# A minibinder for a DUF306 domain-containing protein: reading the interface one replacement at a time

## The two partners and the site

Our target is a DUF306 domain-containing protein from Hyphomicrobiales, possibly one domain of a longer chain.

Target: MSLDAARMPGSKRIPSLEIGDNGEGVLELWCKGGKGQFSVAGNTIIFVPGAMENRNCPPERAQADDDLLAALGDTATWRRQGDLVTLTGSKTLRFRLNTN

The binder is a minibinder of 69 residues, and this is where it begins.

Starting design: LLRFLRNFVPRARALLEASGDAREARMNIRILEKALEAVPVSSEEERRAKRAAMRGFHRLKREMERRLA

Modelled complex:
Amino acid sequence: MSLDAARMPGSKRIPSLEIGDNGEGVLELWCKGGKGQFSVAGNTIIFVPGAMENRNCPPERAQADDDLLAALGDTATWRRQGDLVTLTGSKTLRFRLNTN
Amino acid sequence: LLRFLRNFVPRARALLEASGDAREARMNIRILEKALEAVPVSSEEERRAKRAAMRGFHRLKREMERRLA
Repeated sequence: MSLDAARMPGSKRIPSLEIGDNGEGVLELWCKGGKGQFSVAGNTIIFVPGAMENRNCPPERAQADDDLLAALGDTATWRRQGDLVTLTGSKTLRFRLNTN
Repeated sequence: LLRFLRNFVPRARALLEASGDAREARMNIRILEKALEAVPVSSEEERRAKRAAMRGFHRLKREMERRLA
């Protein structure tokens, strides 16, 4: 599923998450790639950050990646409305499912 | 990372309490324990926070296992 947001200026990609059946996540952020673990019970969700790839990221994108990881780590609840998955903590993140 | 580690135990408690049955709760305990152990930390402040989170989670784990037994 992909983040529901406009691209950053000069970026050709939008962050995406792949979440496996056991909650293992493979992340592509604004610049970095990485891994983490999702755990779900009812409407409750926790993301535990794992290893991140060492890439040469511009400062603007490195900061955006850190902000996104912080928002994911702060997520407390989730909701799905059709193809839209909303992760809510101190901030709200919206992801659009890749249908088909 | 420090905010995540400092808030982990209360969030884990909420998740385990939201579990629908004992099997789901035990599964999530194992998943969260393994995931927490794997969190990469680099500063001394982060290492201290991770140790504190691990201690708190192990207390939570014992509490939940007692409730589920």

Everything I call better or worse here comes from calculation on modelled structures; nobody has measured binding at the bench.

The modelled site on the target is mostly strand. Val40, Ala41, Ile45, Ile46, Phe47, Val48 and Pro49 give it a greasy surface. Along one side sit polar residues: Asn22, Glu24, Gln37 and Ser39. At another edge, Gly73, Asp74 and Thr75 offer backbone groups and one negative charge.

The binder meets this with two helices. On helix 1, Phe4 covers target Val48, Pro49 and Gly73, Arg11 hydrogen-bonds to the backbone of Gly73, and Leu15 sits among Ser39, Val40, Ala41, Thr44, Ile45 and Ile46. On helix 2, Asn28 hydrogen-bonds to Ser39, while Ile31, Leu32 and Ala35 lie against the strands. In the loop after helix 2, Pro40 rests on Gly50.

## Helix 2 beside the polar strand edge

Step one is a single replacement on helix 2, N28R. It is predicted to impair binding severely, so the starting design remains the best design so far. Asn28 had a hydrogen bond to target Ser39; for Arg28 the model gives no placement we can trust. A likely reason is size and charge: arginine is much longer than asparagine and brings a positive charge to a spot that held a small neutral side chain.

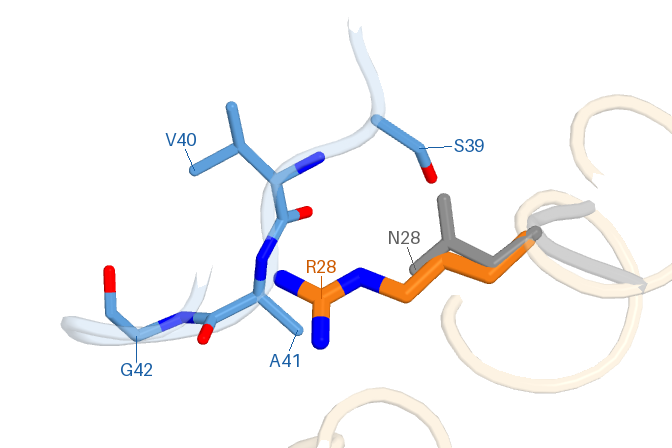
N28R, with the old side chain in gray, the new one in orange and target residues Ser39, Val40, Ala41 and Gly42 in blue; the variant is laid onto the earlier design's pose. Only one of the repeated predictions is pictured each time, with dashes for its possible hydrogen bonds; the text follows the consensus of the predictions, so the two can differ.

Step two makes three replacements on helix 2: N28H, I31N and K34R. Together they come out ahead in the prediction, and all three are carried forward. His28 lies against Ser39 and hydrogen-bonds to the backbone of Val40. Asn31 gives up Ile31's contact with Gln37 for a hydrogen bond to the backbone of Asn22. Arg34, where Lys34 had no steady partner, forms a salt bridge with Glu24 and a hydrogen bond to Gln37. Some greasy contact with Ile45 and Ile46 is lost. Polar side chains plausibly suit this polar edge, but the trio can't tell us which one matters most.

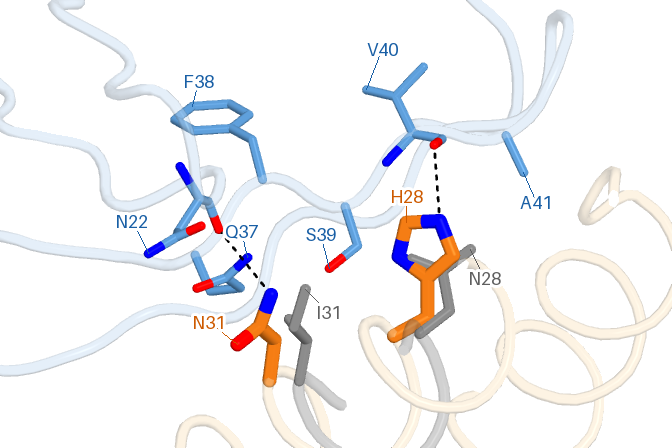
N28H and I31N, shown with target residues Asn22, Gln37, Phe38, Ser39, Val40 and Ala41.

Step three combines A12V and A14K on helix 1 with N31L on helix 2. The set ranks level with the best design so far, and none of it is kept. Val12 makes a firmer contact with Ile46 than Ala12 did, and Lys14 finds no steady partner. Leu31 lies against Asn22 but loses Asn31's hydrogen bond to that residue's backbone, and His28 loses its contact with Ser39. Perhaps the added greasy contact offsets the lost polar ones.

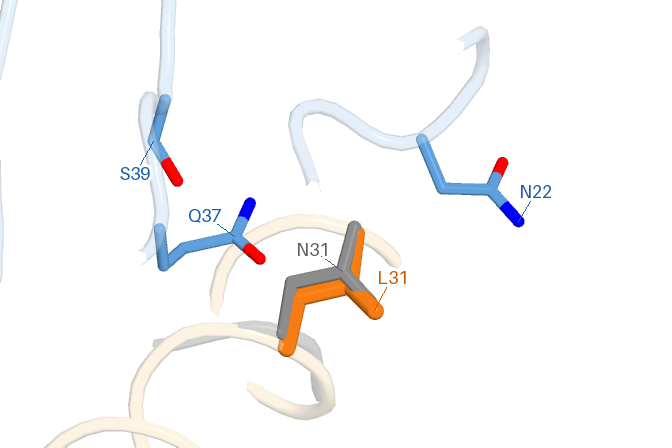
N31L, shown with target residues Asn22, Gln37 and Ser39.

## Helix 1 from the Gly73 edge to Pro49

Step four is R11K, alone, in the middle of helix 1. The prediction sees essentially no change, and Arg11 stays. Lys11 still rests on Ile46 and still hydrogen-bonds to the backbone of Gly73, adding one to the backbone of Thr75. Both side chains are long and positively charged, which probably explains why they are interchangeable here.

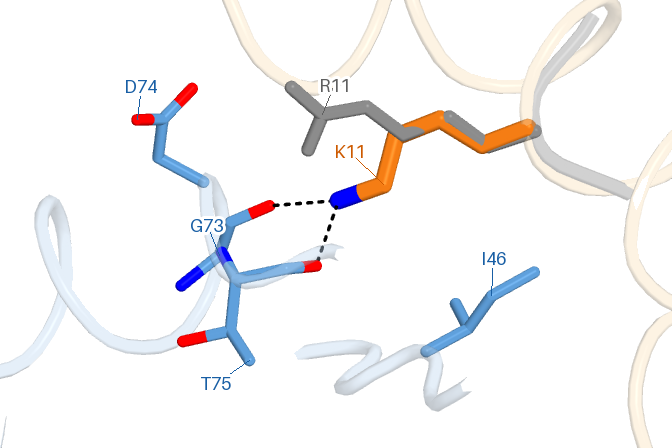
R11K, shown with target residues Ile46, Gly73, Asp74 and Thr75.

Step five is F4L, also alone, near the start of helix 1. Again the predicted binding is about equal, and Phe4 stays. Leu4 keeps Pro49 and Gly73 but gives up Val48, which the binder's own Phe8 now covers. Leucine is smaller than phenylalanine but still greasy, and the neighbour may make up the difference.

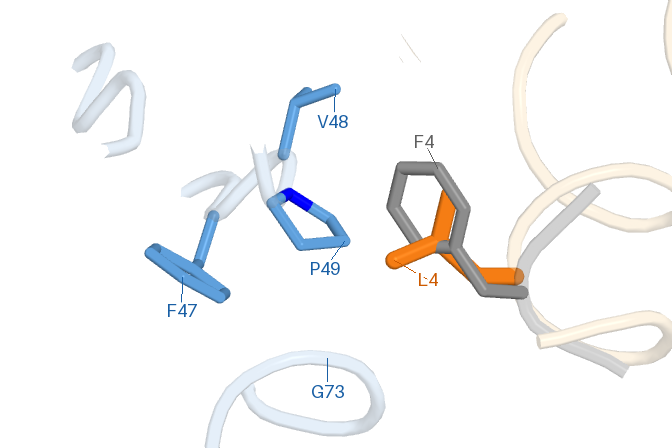
F4L, shown with target residues Phe47, Val48, Pro49 and Gly73.

## The loops at the ends of the helices

Step six brings in three aromatic residues: S19F in the loop between the helices, H28Y on helix 2 and V39W in the loop after it. The trio is predicted to destabilize the complex badly, and it is dropped. Ser19 and Val39 only grazed the target before, whereas His28 held Ser39 and the backbone of Val40. None of the three new side chains has a dependable position in the model. Added bulk is a reasonable suspect, though we can't say at which position.

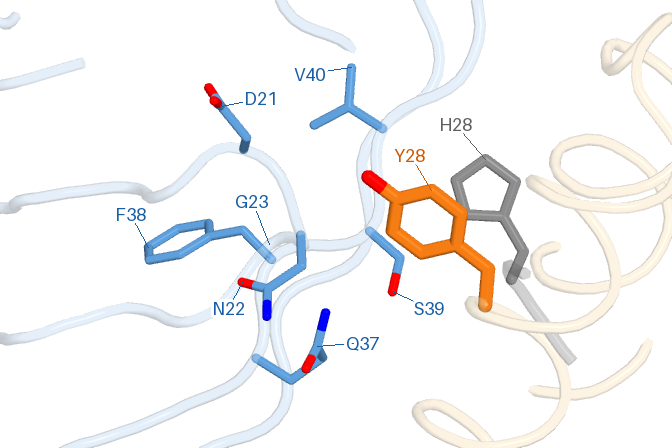
H28Y, shown with target residues Asp21, Asn22, Gly23, Gln37, Phe38, Ser39 and Val40.

Step seven takes R11Q and L15W on helix 1 together with S19W in the loop. It ranks far worse, and the best design so far stands. Gln11 loses Ile46 and the backbone of Gly73, keeping one hydrogen bond, to the backbone of Thr75. Trp15 still covers much of Leu15's patch and hydrogen-bonds to the backbone of Ser39, but no longer reaches Val40. Trp19 gains Ala41, while His28 loses both its contacts. New contacts clearly don't guarantee a better prediction; the losses around Arg11 and His28 may weigh more.

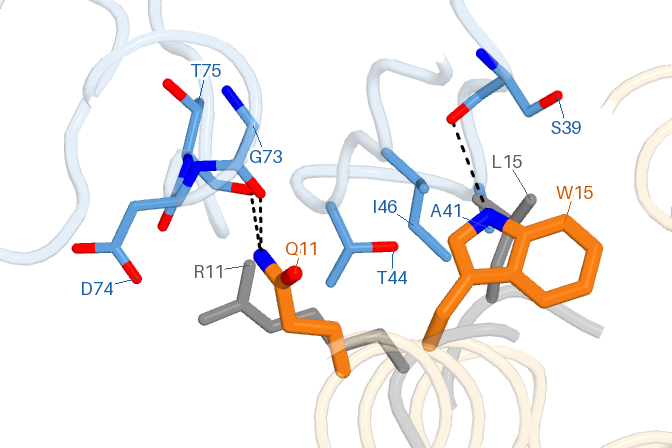
L15W and R11Q, shown with target residues Ser39, Ala41, Thr44, Ile46, Gly73, Asp74 and Thr75.

Step eight pairs F4S and A12P on helix 1 with E24A on helix 2. Binding is predicted to be much worse, and all three are set aside. Phe4 had been covering Val48, Pro49 and Gly73; Ala12 and Glu24 made only slight contacts. The model settles on no clear position for any of the replacements. Serine is small and polar where the target is greasy, and proline tends to break a helix, so either could contribute.

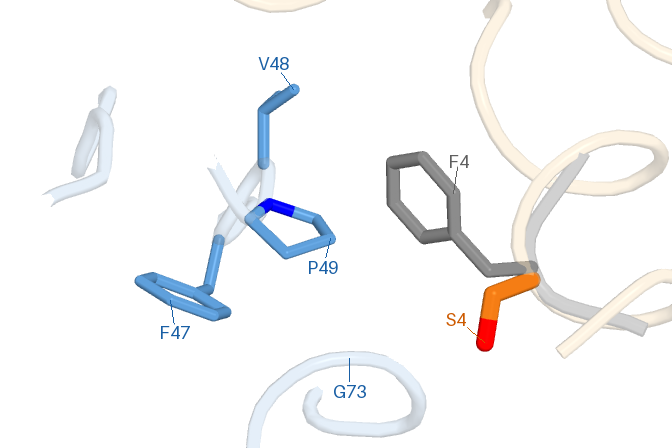
F4S, shown with target residues Phe47, Val48, Pro49 and Gly73; the variant is laid onto the earlier design's pose.

## The binder's first residue and the outer side of helix 2

Step nine is one replacement at the very start of the chain, L1M. It is predicted to improve binding by a wide margin, and Met1 is carried forward. Leu1 only brushed target Pro49; Met1 lies firmly against it. Methionine is long, flexible and greasy, which may help it cover the proline. Still, one improved contact seems little to account for so large a predicted gain.

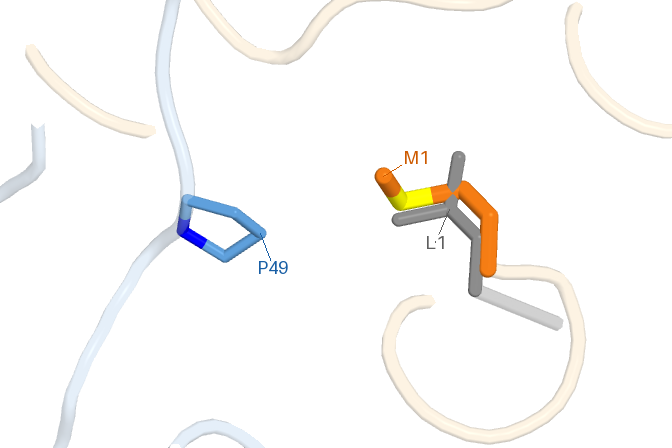
L1M, shown with target residue Pro49.

Step ten changes G20K in the loop, with M27R and I29L on helix 2. The outcome is a tie, and the best design so far is unchanged. None of the three original residues had a steady contact with the target, and the new ones add at most a light touch of Arg27 on Asn22. Nearby, Asn31 picks up a hydrogen bond to Asn22. With so little altered at the interface, a flat result is what we might expect.

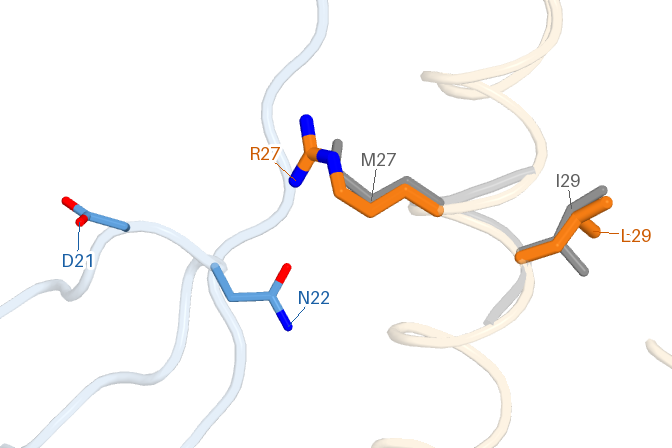
M27R and I29L, shown with target residues Asp21 and Asn22.

## Both helices across the greasy strands

Step eleven puts three replacements on helix 1: F4L, R11Y and A18L. The combination comes out far behind in the prediction and is not kept. By now Arg11 touches Ile46 and Asp74 and hydrogen-bonds to the backbones of Gly73 and Thr75; Tyr11 keeps only Ile46. Leu18 has a looser hold on Ala41 than Ala18 had, and Leu4 keeps just Pro49. F4L was neutral by itself in an earlier background, so the loss of arginine's charge and hydrogen bonds is a fair suspect, but A18L is not excluded.

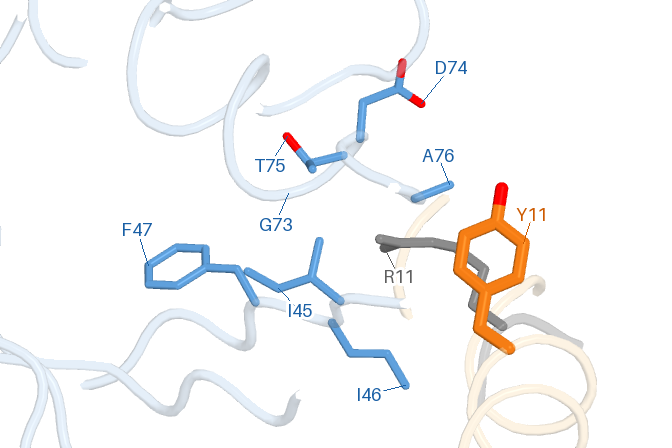
R11Y, shown with target residues Ile45, Ile46, Phe47, Gly73, Asp74, Thr75 and Ala76.

Step twelve combines M1L, N31L and R34K. It is predicted to bind far worse, and nothing is adopted. Leu1 goes back to grazing Pro49, Leu31 lies against Asn22, and Lys34 loses even the faint contact that Arg34 now has with Glu24. Here we do have an isolating comparison: step nine shows that leucine instead of methionine at position 1 is costly on its own. What the other two add is unclear.

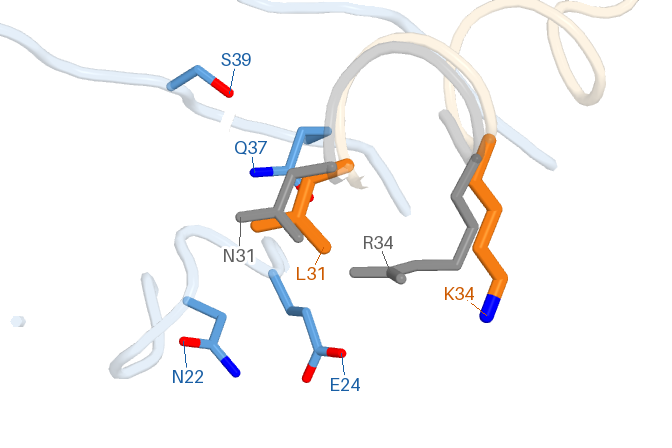
N31L and R34K, shown with target residues Asn22, Glu24, Gln37 and Ser39.

Step thirteen alters three contact residues of helix 1: F4I, R11H and L15A. The complex is predicted to be strongly destabilized, and the previous residues stay. Phe4, Arg11 and Leu15 each had several partners; the model places none of their successors reliably. Alanine leaves much less greasy surface than leucine, and histidine is shorter than arginine, so lost coverage is a plausible cause, shared among the three in unknown parts.

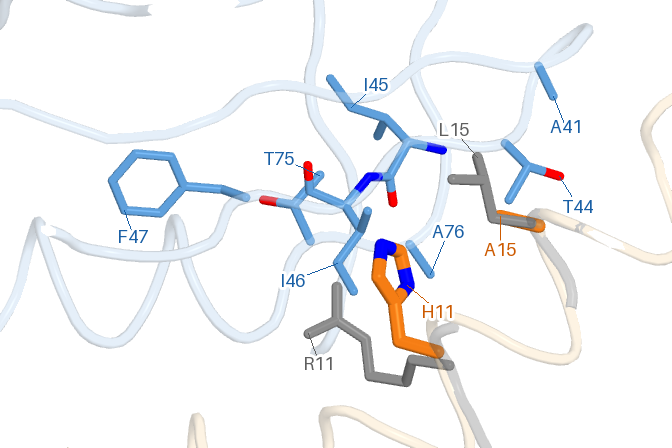
R11H and L15A, shown with target residues Ala41, Thr44, Ile45, Ile46, Phe47, Thr75 and Ala76; the variant is laid onto the earlier design's pose.

## The far end of helix 2 and back along helix 1

Step fourteen is a lone replacement late in helix 2, L36P. It ranks far worse, and Leu36 remains. The contacts don't explain this: leucine and proline alike make only a faint contact with Val48. The likelier cause lies within the binder, since proline inside a helix tends to disrupt it.

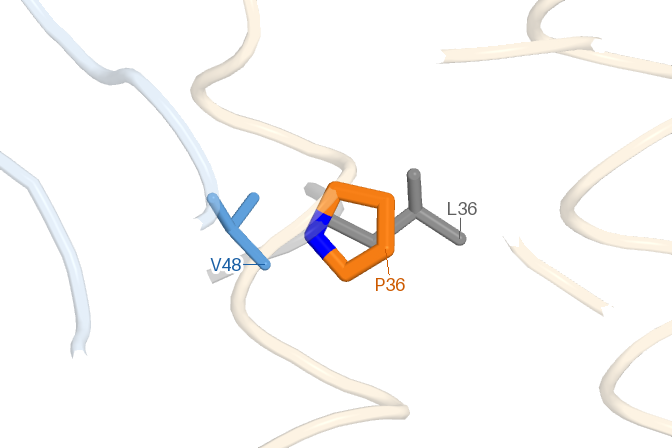
L36P, shown with target residue Val48.

Step fifteen joins F4M and L15W on helix 1 with P40E in the loop after helix 2. Binding is predicted to be heavily impaired, and the set is rejected. Met4 drops Val48, Trp15 trades Thr44 for Ile46, and Glu40 loses Pro40's contact with Gly50. Arg11 gains a salt bridge with Asp74 but leaves Ile46, and His28 loses its hydrogen bond to the backbone of Val40. The extra salt bridge evidently doesn't compensate; perhaps too much greasy contact is gone.

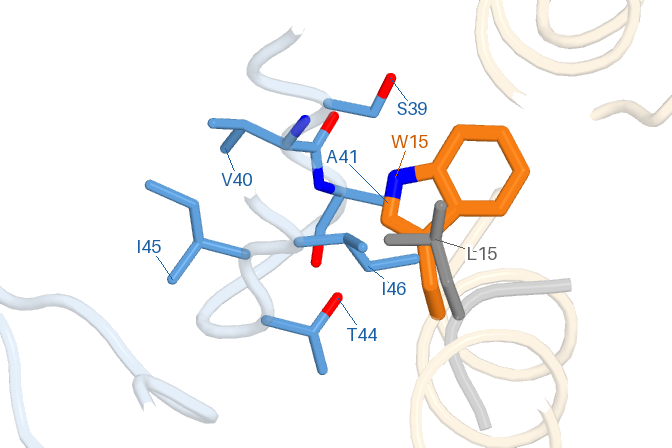
L15W, shown with target residues Ser39, Val40, Ala41, Thr44, Ile45 and Ile46.

Step sixteen tries F4Y and R11L on helix 1 with A35G on helix 2. This, too, is predicted to bind much worse, and the best design so far holds. Tyr4 gains a hydrogen bond to the backbone of Phe47 but loses Val48. Leu11 keeps Ile46 and loses Asp74 and both backbone hydrogen bonds. Gly35 merely skims Gln37 and Val48, where Ala35 sat firmly. Leucine can't replace arginine's charge or hydrogen bonding, which may be part of the cost.

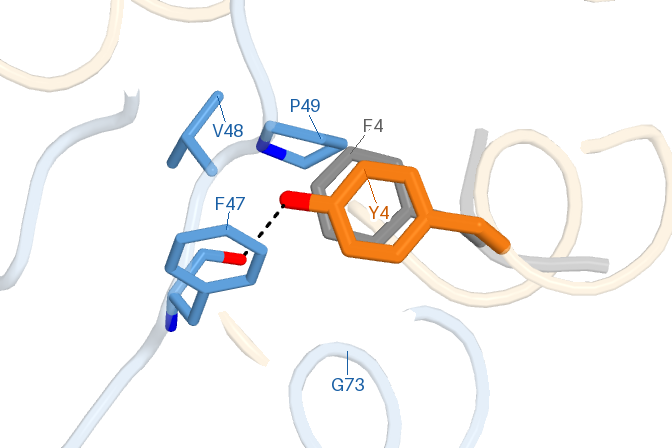
F4Y, shown with target residues Phe47, Val48, Pro49 and Gly73.

Step seventeen sets F4L and A14K on helix 1 beside L32Y on helix 2. The prediction puts it far behind, and it goes no further. All three new side chains lack a credible placement. F4L alone, and A14K within an earlier set, were both neutral before Met1 arrived, so L32Y draws suspicion: tyrosine is bulkier and more polar than leucine. The combination itself could equally be at fault.

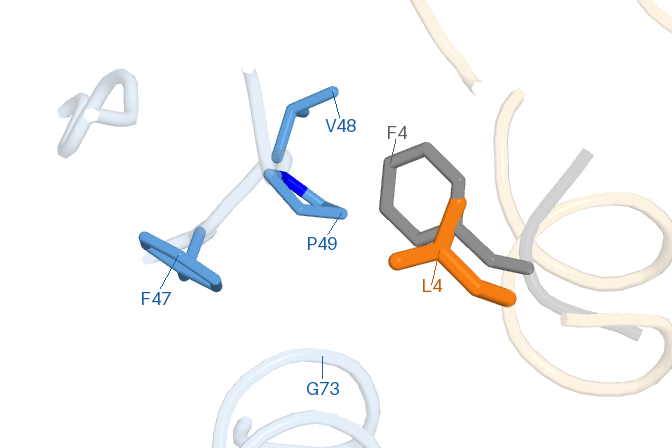
F4L, shown with target residues Phe47, Val48, Pro49 and Gly73.

Step eighteen consists of M1L, L5F on helix 1 and H28N on helix 2. It is predicted to weaken binding greatly, and is discarded. Leu1 again only skims Pro49, and Phe5, like Leu5, has no steady contact. Asn28 touches Ser39, Val40 and Ala41 only lightly, without histidine's hydrogen bond to the backbone of Val40. Leu15 and Leu32 gain some greasy contacts, yet the loss of Met1, costly by itself, may already account for most of the drop.

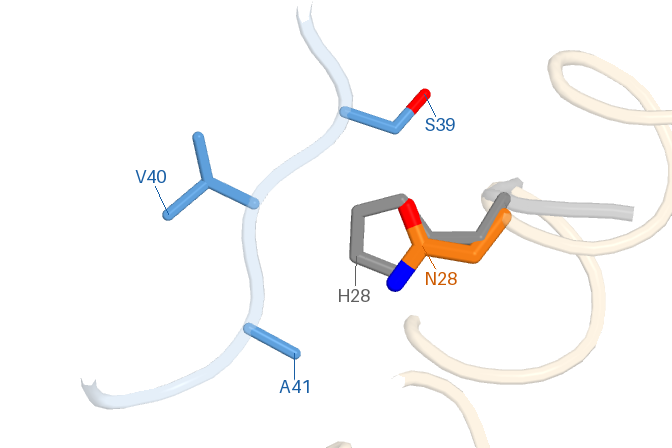
H28N, shown with target residues Ser39, Val40 and Ala41.

## The complex we end with

The overall best is the design from step nine: the starting chain with L1M, N28H, I31N and K34R. It is predicted to bind far better than the start.

Final design: MLRFLRNFVPRARALLEASGDAREARMHIRNLERALEAVPVSSEEERRAKRAAMRGFHRLKREMERRLA

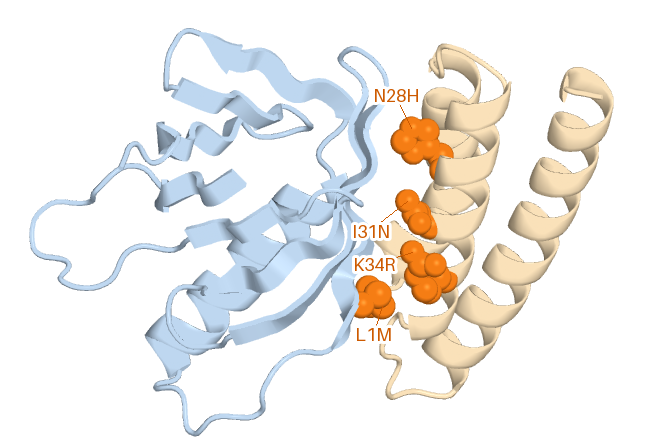
The whole final complex, with the target in pale blue, the binder in pale orange and the side chains that differ from the start as orange spheres.

## What this target wants from a binder

The predictions favor a greasy helix 1 with one positive charge in its middle. At position 1 they clearly prefer methionine to leucine against Pro49. Position 4 wants a greasy side chain over Val48, Pro49 and Gly73: phenylalanine serves, and leucine alone matched it in the earlier background. Serine, isoleucine, methionine and tyrosine there appear only in losing combinations.

Position 11 favors a long, positively charged residue near Asp74 and the backbones of Gly73 and Thr75. Arginine and lysine come out equal; glutamine, tyrosine, histidine and leucine all sit in sets that fail. Position 15 seems to want leucine among the strands, since alanine and tryptophan do poorly in company. Small alanines at 18 and 35 fit their places, though their replacements were never tested alone.

On helix 2, position 28 suits a modest polar side chain facing Ser39 and Val40. Histidine belongs to a winning trio, while arginine is clearly disfavored even by itself. Asparagine at 31 and arginine at 34 come from that same trio, so their separate value is open; their contacts also look weak in the final model.

What to avoid, then? Proline at position 36, on clear evidence; extra bulk in the loops, more tentatively; and trading Arg11's hydrogen bonds for greasy contact. Above all, don't simply count contacts: several replacements gain one and still rank far worse.